# Reading a nanobody interface, substitution by substitution

Our starting design is a nanobody modelled against the anti-sigma-B factor antagonist of Cyanophyceae, or possibly one domain of it. Every structure and binding effect here is inferred by computation, not observed in an experiment.

Target: MSALKIFNPTGWLGGQEANPPLLQETTAAINQGAKAILIDFTHVTFVDSMGVGILVRILKRAEKDGCHLYLCAMNSSARMIMDMIGVDQVFDIHPDRESVDRAVAERFS

Starting nanobody: QVQLVESGGGLVQAGGSLRLSCAASGSDFSKNPFGWYRQAPGKQRELVAAIKSKGKAAYADSVKGRFTLSRDNAKNTVYLQMNSLKPEDTAVYYCNVGLSGRYWGQGTQVTVSS

The two are predicted to dock like this:
């Protein structure tokens, strides 16, 4: 299933990074024909509003090429920030990796 | 330039109450979301309560029903009423405008003794 590409960022998503590695890596996968992207937040410790902005940029890029973006394992703080910014409803957010695997199997079966 | 000043922290017995205040200056306070975060020793900073510029407050599950966030746009101030305090609420509390990692106040210490 080379159509799903999985990313496991760590630490702080956002801050003042001029050229975010996550955006670069996901864009490369989309350019190479990925049909779905999963960003697994298990090891993400902090998300700020700039980090949400990175996620929105990834979403827009994925949508342009028909690539579906999944997020999973976001902690409560990240979920609250998504809600407060007003973008929680545009992302396909799952509780864990197993939930995404089921959704991918259903979508691409 | 945004400046944030937290106050109202202190030492309190378990079951007690405290009211935190955050005065903001410089930016358009009424148009920004606002949040209270806390950081306990050895732990990561976590969002405990947030409020939209126009909307209801949201709370972390660990404080829901015990904490109440309100804003006074005329005074450019937000308040966090903390009731039924527990030792696990001990932390430095920070207010934040825009839910950004860039603009923090100095924090105010809350210590809840058992």
């Amino acid at each position: 299933m080379s159509a799903l590409k999985i990313f496991n960022p760590t630490g702080w998503l956002g801050g003042q990074e001029a050229n975010p590695p996550l955006l670069q890596e996901t864009t490369a996968a989309i350019n190479q024909g990925a049909k779905a992207i999963l960003i697994d937040f298990t090891h993400v410790t902090f998300v700020d509003s700039m980090g949400v902005g990175i996620l929105v940029r990834i979403l827009k890029r994925a949508e342009k090429d028909g690539c579906h973006l999944y997020l999973c394992a976001m902690n409560s703080s990240a979920r609250m920030i998504m809600d407060m910014i007003g973008v929680d409803q545009v992302f396909d957010i799952h509780p864990d990796r197993e939930s995404v695997d089921r959704a991918v199997a259903e979508r691409f079966s | 330039q945004v400046q944030l000043v937290e106050s109202g922290g202190g030492l309190v017995q378990a079951g007690g109450s405290l009211r935190l205040s955050c005065a903001a200056s410089g930016s358009d306070f009424s148009k920004n979301p606002f949040g209270w975060y806390r950081q306990a020793p050895g732990k990561q900073r976590e969002l405990v309560a947030a409020i939209k510029s126009k909307g209801k407050a949201a709370y972390a599950d660990s404080v829901k029903g015990r904490f109440t966030l309100s804003r006074d746009n005329a005074k450019n101030t937000v308040y966090l009423q903390m009731n039924s305090l527990k030792p696990e609420d001990t932390a430095v509390y920070y207010c934040n405008v825009g839910l950004s990692g860039r603009y923090w106040g100095q924090g105010t210490q809350v210590t809840v003794s058992s």

Residues are numbered sequentially along each chain, not by an antibody scheme. The binder's framework rests on a target loop, with Y37 and W104 against F46 and Q44 against T45. Binder L47 lies against the helical residues S77 and M80, and its backbone hydrogen-bonds to S77. A50 and K52 of CDR2 meet target M84, as does L99 of CDR3, which also forms a backbone-to-backbone hydrogen bond with target S49.

Substitutions are always in the binder. Each trial is compared with the baseline, the best design up to that point.

## 1. P33I

The P33I variant, built from the starting design, is predicted to be the stronger binder. In CDR1, P33 has no stable contact, whereas I33 reaches target M84, and binder A58 now meets that methionine too. A branched hydrocarbon plausibly suits its flexible, nonpolar side chain. P33I enters the baseline.

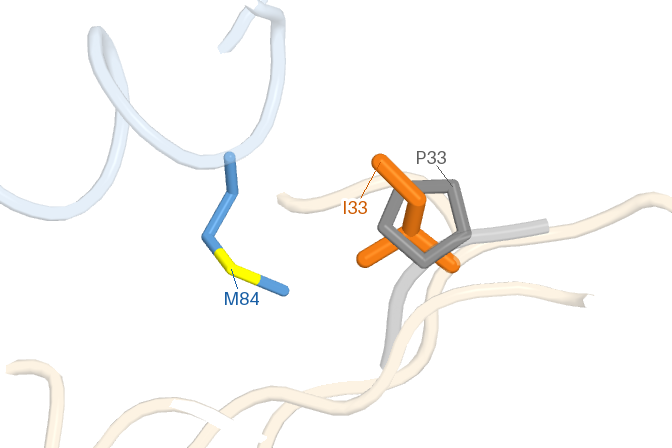
P33I beside target M84, with the old side chain gray, the new one orange and target residues blue. Here and below, any dashes link polar atoms that lie close in one sampled model; a bond that most other predictions lack is treated as absent in the text.

## 2. L99D

Our model suggests that L99D hinders recognition of the target. In the baseline, L99 bonds to the backbone of target S49 and nestles against I81 and M84. Aspartate gives all this up for a backbone hydrogen bond to Q16, and the binder's G98 and G101 lose their bonds to target S49 and D48. A carboxylate is probably a poor match for this nonpolar patch. L99 stays.

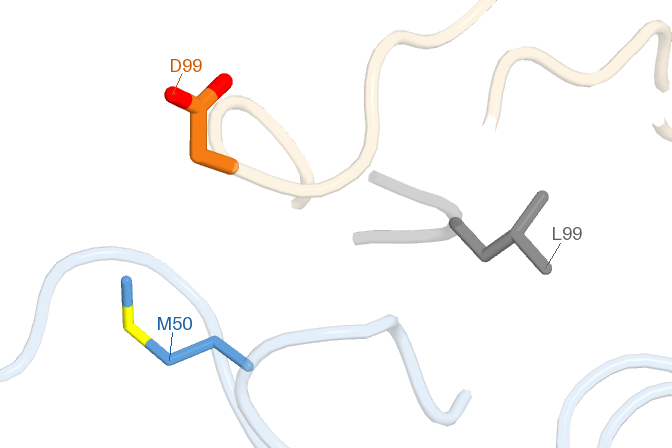
L99D with target M50, the old binder superposed on the new pose.

## 3. L99T

Relative to the baseline, L99T seems to disfavor complex formation in the model. Threonine only grazes target S49 and M50, without leucine's backbone bond or its contacts with I81 and M84. Removing the charge is apparently not enough: threonine may be too short and polar. We keep leucine.

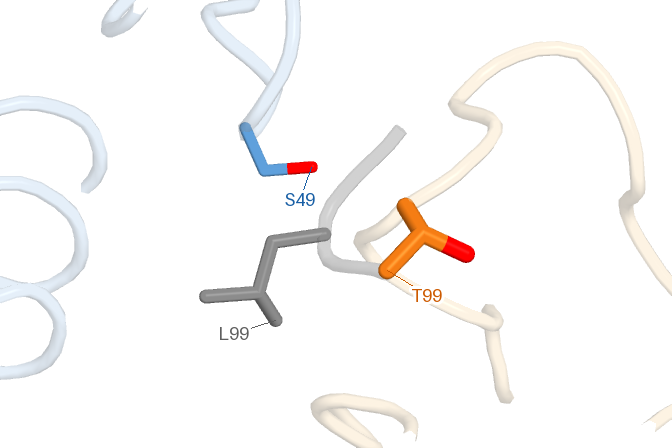
L99T with target S49, the old binder superposed on the new pose.

## 4. S53P + A58K

Built from the baseline, S53P + A58K is the stronger binder by prediction. Both sites are in CDR2, and neither serine nor proline at 53 holds a contact. K58 keeps alanine's contact with target M84 while lying against D83 and forming a salt bridge with it. Lysine's hydrocarbon stem and charged tip suit these neighbors, making it the likelier contributor, though the substitutions are not separated. Both carry forward.

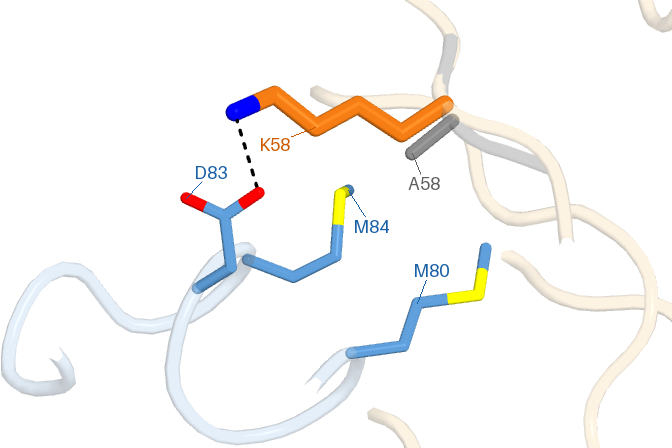
A58K with target M80, D83 and M84.

## 5. L99V + S100G

The model suggests that L99V + S100G greatly hinders recognition. V99 merely brushes target S49, losing the hydrogen bonds there and the packing on I81 and M84. Position 100 makes only glancing contact before and after, while binder G101 loses its bond to D48. Valine's shorter reach may be responsible, but the new glycine could also loosen CDR3. The baseline stands.

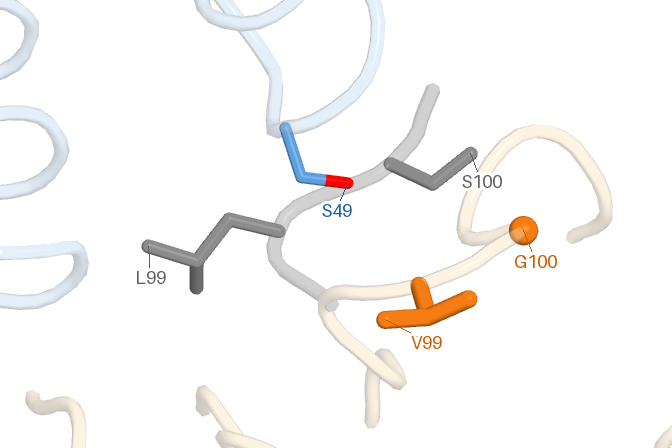
L99V + S100G with target S49, the old binder superposed on the new pose.

## 6. Y59F + L99G

Compared with the baseline, Y59F + L99G is expected to disfavor complex formation strongly. Either aromatic residue at CDR2 position 59 only skims target M80. G99 has no side chain to offer I81 and M84, and its backbone bonds to Q16 instead of S49. The pose shifts, and binder R102 gains a salt bridge with target E17, which evidently does not compensate. Neither substitution is kept.

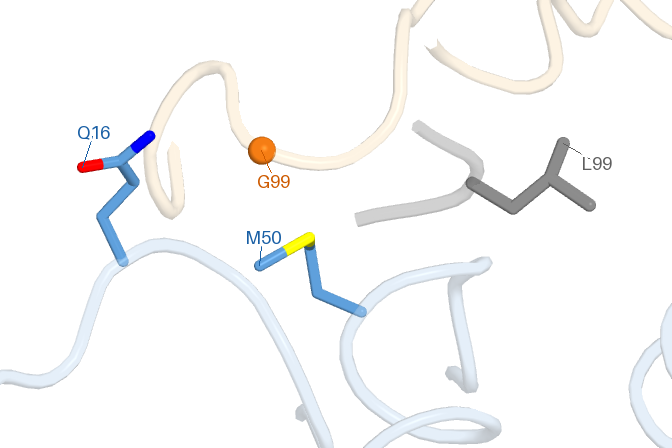
L99G with target Q16 and M50, the old binder superposed on the new pose.

## 7. S100D

The S100D variant comes out as the stronger predicted binder. In CDR3, S100 lightly touches target D48 and S49, and aspartate puts a negative charge near D48, which would ordinarily repel. Binder R102 gains contact with target W12, but it also does so in the weaker L99D and L99T variants. The contacts do not explain this gain. D100 joins the baseline.

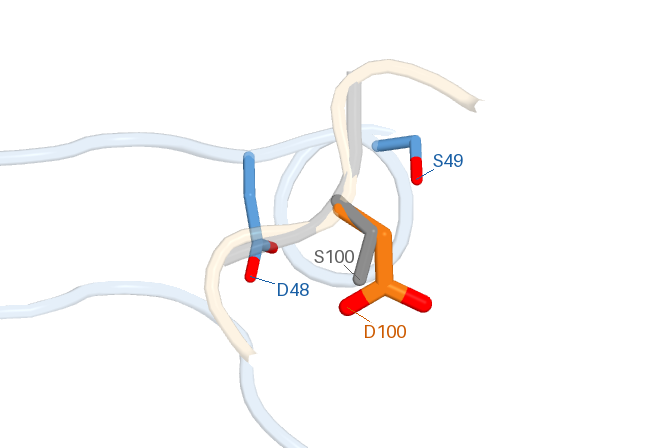
S100D with target D48 and S49.

## 8. I33A

Our model indicates that I33A hinders recognition. I33 by now only brushes target M84, and alanine has no lasting contact at all. With trial 1, this suggests that a larger nonpolar side chain helps here, even at the edge of the interface. I33 remains.

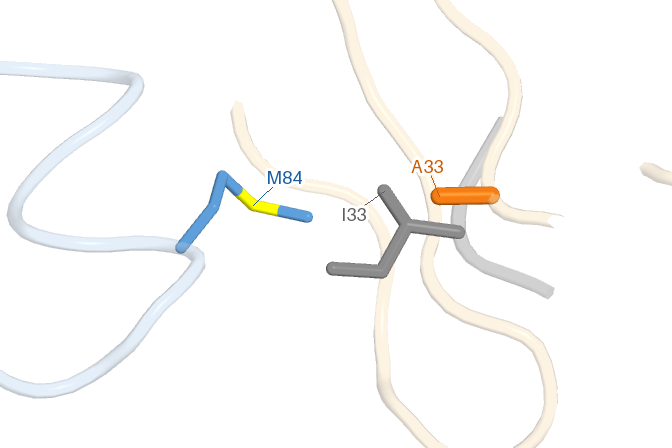
I33A beside target M84.

## 9. K58N + L99V

Against the baseline, K58N + L99V appears in the model to disfavor complex formation severely. No reliable arrangement emerges, so we cannot describe new contacts. The pair removes both the charge that meets target D83 and the leucine that reaches I81 and M84, and we cannot divide the cost between them. The baseline is unchanged.

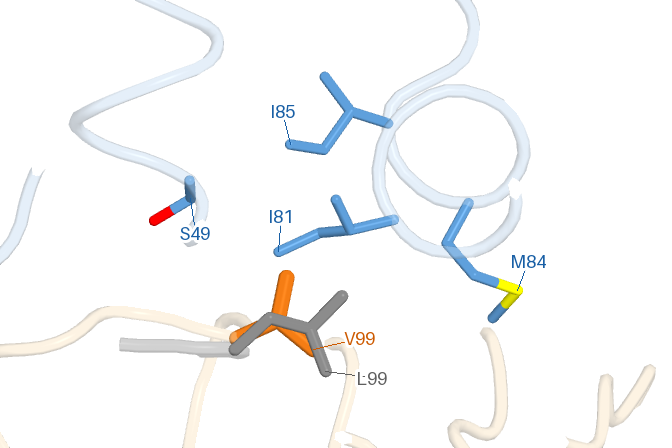
L99V with target S49, I81, M84 and I85.

## 10. G101L

The G101L variant is computed to be the weaker binder. G101, in CDR3, makes a backbone hydrogen bond to target D48. Leucine replaces it with packing on W12, F46 and D48, while binder Y37 loses F46 and L99 loses one of its bonds to S49. A new side chain can apparently cost more in disturbed neighbors than it adds. Glycine stays.

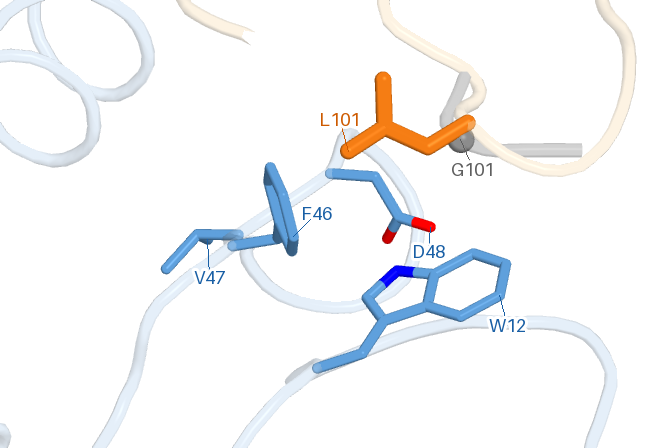
G101L with target W12, F46, V47 and D48.

## 11. L99Q + G101L

Our model suggests that L99Q + G101L sharply hinders recognition. The variant cannot be placed on the target with confidence. Since G101L alone is less damaging, glutamine probably adds to the harm, its polar amide being ill suited to target I81 and M84. Both are discarded.

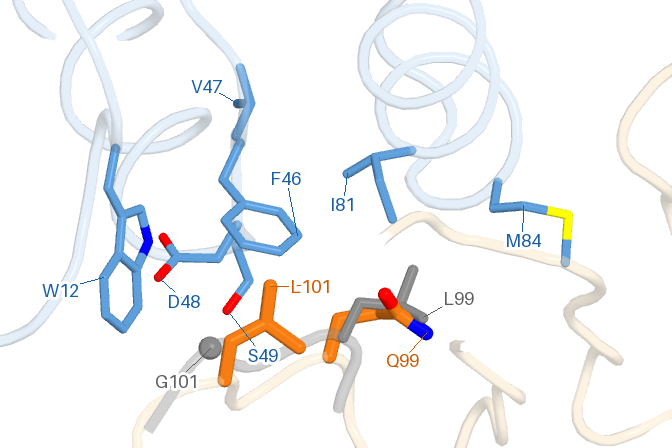
L99Q + G101L with target W12, F46, D48, S49, I81 and M84.

## 12. K58M + L99V

Relative to the baseline, K58M + L99V is predicted to disfavor complex formation heavily. M58 still lies against target D83 and M84 but cannot form the salt bridge. V99 retains the backbone-to-backbone bond with S49 and contact with I81, yet misses M84. Preserving that bond is thus apparently insufficient, though either substitution could account for the loss. The baseline holds.

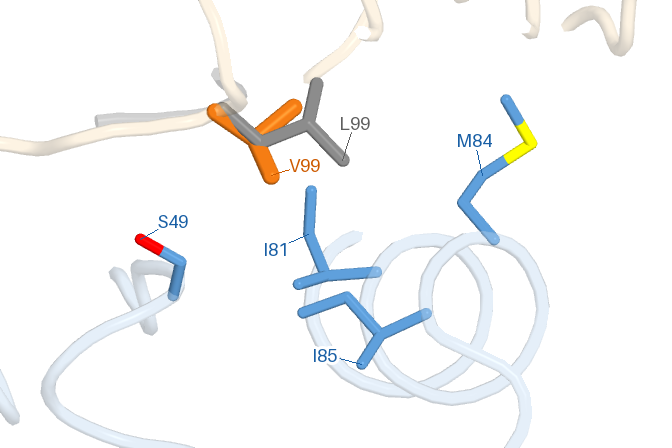
L99V with target S49, I81, M84 and I85.

## 13. A50N + R102N

The A50N + R102N variant is a much weaker binder in the prediction. In the baseline, A50 sits against target M84, while R102 of CDR3 lies along W12 and Q16 and hydrogen-bonds to Q16. The variant yields no dependable pose. Asparagine may be too bulky or polar at 50, too short at 102, or both. Neither is adopted.

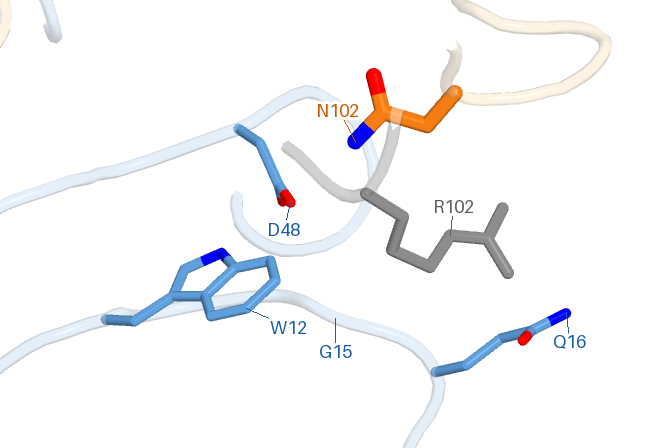
R102N with target W12, G15, Q16 and D48, the variant superposed on the earlier pose.

## 14. A50G + Y59S

The model suggests that A50G + Y59S has little effect on recognition. Glycine reduces alanine's packing on target M84 to a light touch on M80 and M84, and serine skims M80 as tyrosine does. Neither the methyl nor the ring seems essential, unless the effects cancel. We retain the baseline.

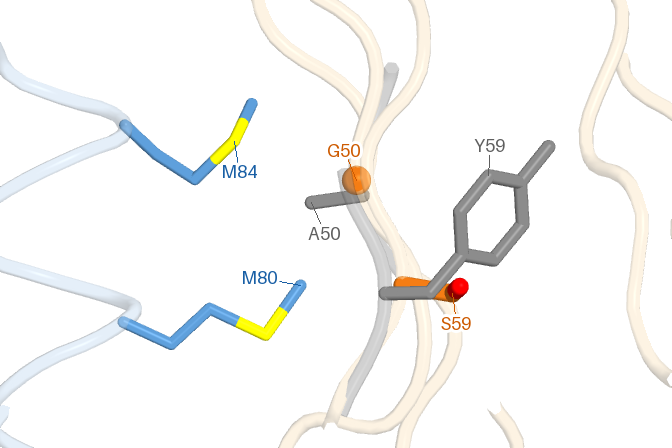
A50G + Y59S with target M80 and M84.

## 15. K58V + D100S

Relative to the baseline, K58V + D100S seems to disfavor the modelled complex. Valine keeps target M84 but loses D83 and the salt bridge. Serine removes the charge near D48, and binder R102 loses W12. The result fits a useful salt bridge, but this variant also undoes trial 7, so the cause is ambiguous. K58 and D100 stay.

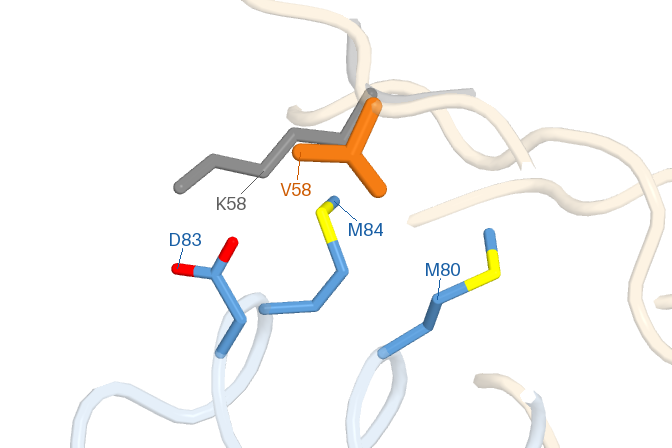
K58V with target M80, D83 and M84.

## 16. G101Y

Made from the baseline, G101Y is predicted to be by far the weaker binder. Tyrosine lies against target W12, G15 and Q16, but the backbone bond to D48 disappears, as does the bond from binder G98 to S49. As with leucine, bulk here seems to disturb how CDR3 sits. G101 is kept.

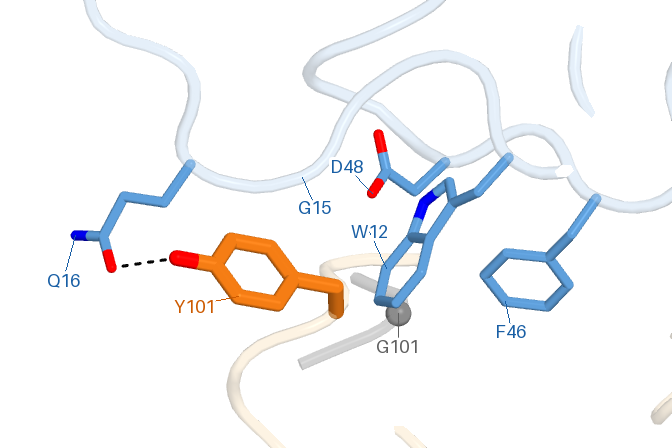
G101Y with target W12, G15, Q16, F46 and D48.

## 17. G98N + L99F

Our model suggests that G98N + L99F enhances recognition. N98 keeps glycine's backbone bond to target S49. F99 preserves leucine's hydrogen bonds and its contacts with I81 and M84, and extends the packing to S49 and I85. The larger ring plausibly fills this nonpolar patch more completely, although it is not tested alone. Both enter the baseline.

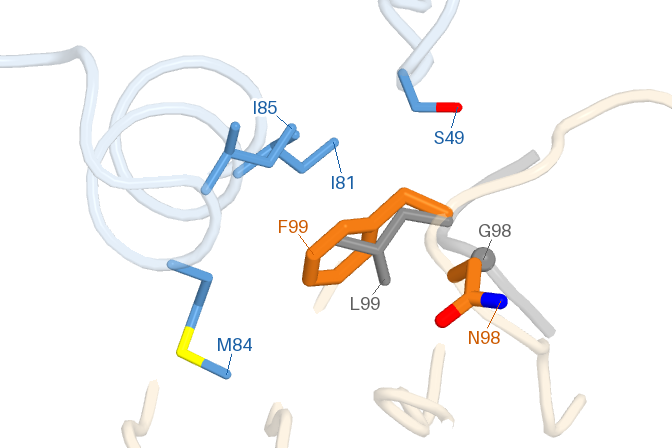
G98N + L99F with target S49, I81, M84 and I85.

## 18. N98D

Relative to the baseline, N98D is expected to leave complex formation essentially unaffected. Both residues bond to target S49 through the backbone, which may explain why exchanging an amide for a carboxylate matters so little. N98 remains.

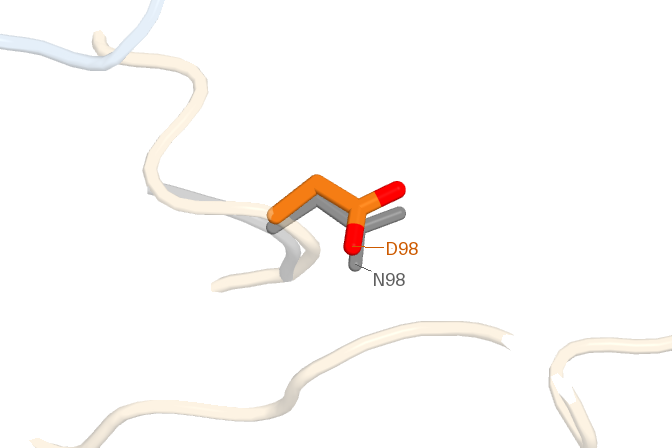
N98D, with no target residue near enough to be drawn.

## 19. Y59F + D100S

The Y59F + D100S variant is predicted to be neither appreciably stronger nor weaker. Position 59 still skims target M80, and position 100 stays peripheral, near S49. Binder F99 loses one bond to S49 and R102 loses W12 and G15, without evident cost. The earlier benefit of D100 may therefore depend on context. The baseline stands.

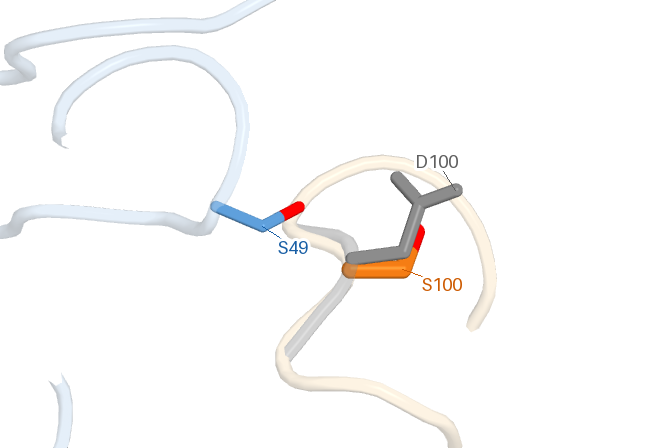
D100S with target S49.

## The resulting design

The best design is that of trial 17, carrying P33I + S53P + A58K + G98N + L99F + S100D. It is predicted to bind far better than the start, with a confidently modelled interface.

Final nanobody: QVQLVESGGGLVQAGGSLRLSCAASGSDFSKNIFGWYRQAPGKQRELVAAIKPKGKAKYADSVKGRFTLSRDNAKNTVYLQMNSLKPEDTAVYYCNVNFDGRYWGQGTQVTVSS

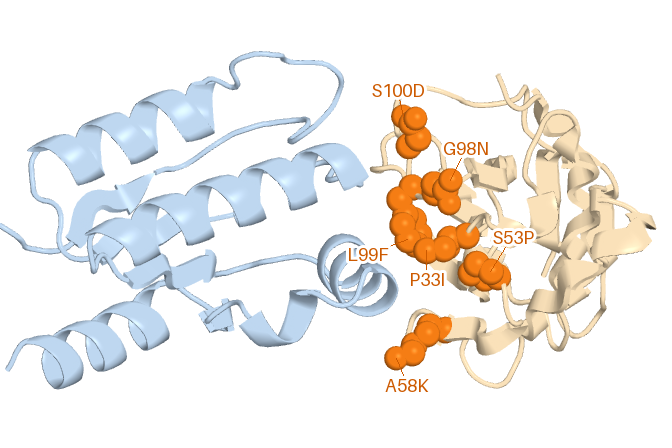
The whole final complex, with the target pale blue, the binder pale orange and side chains that differ from the start as orange spheres.

## What this target wants

The predictions favor a large hydrophobic side chain at binder position 99, covering target I81 and M84 and ideally I85, while the backbone bonds to S49. Leucine serves, and phenylalanine with N98 does better. Every variant with a smaller or more polar residue there fares worse.

Around target M84, they favor isoleucine at 33 and lysine at 58, which also pairs with D83. Position 50 appears comfortable with alanine or glycine. Position 101 is best left as glycine, bonding to D48, since both bulky replacements weaken predicted binding.

The framework contacts of Y37, Q44, L47 and W104 persist in the final design, as does K52 against M84, but none is tested by substitution. R102 lies along the target's W12 to Q16 loop and is changed only in a pair. Positions 59 and 98 look tolerant, and the preference at 100 is uncertain. Above all, the predictions argue against shrinking residue 99, giving it a polar side chain, or adding bulk at 101.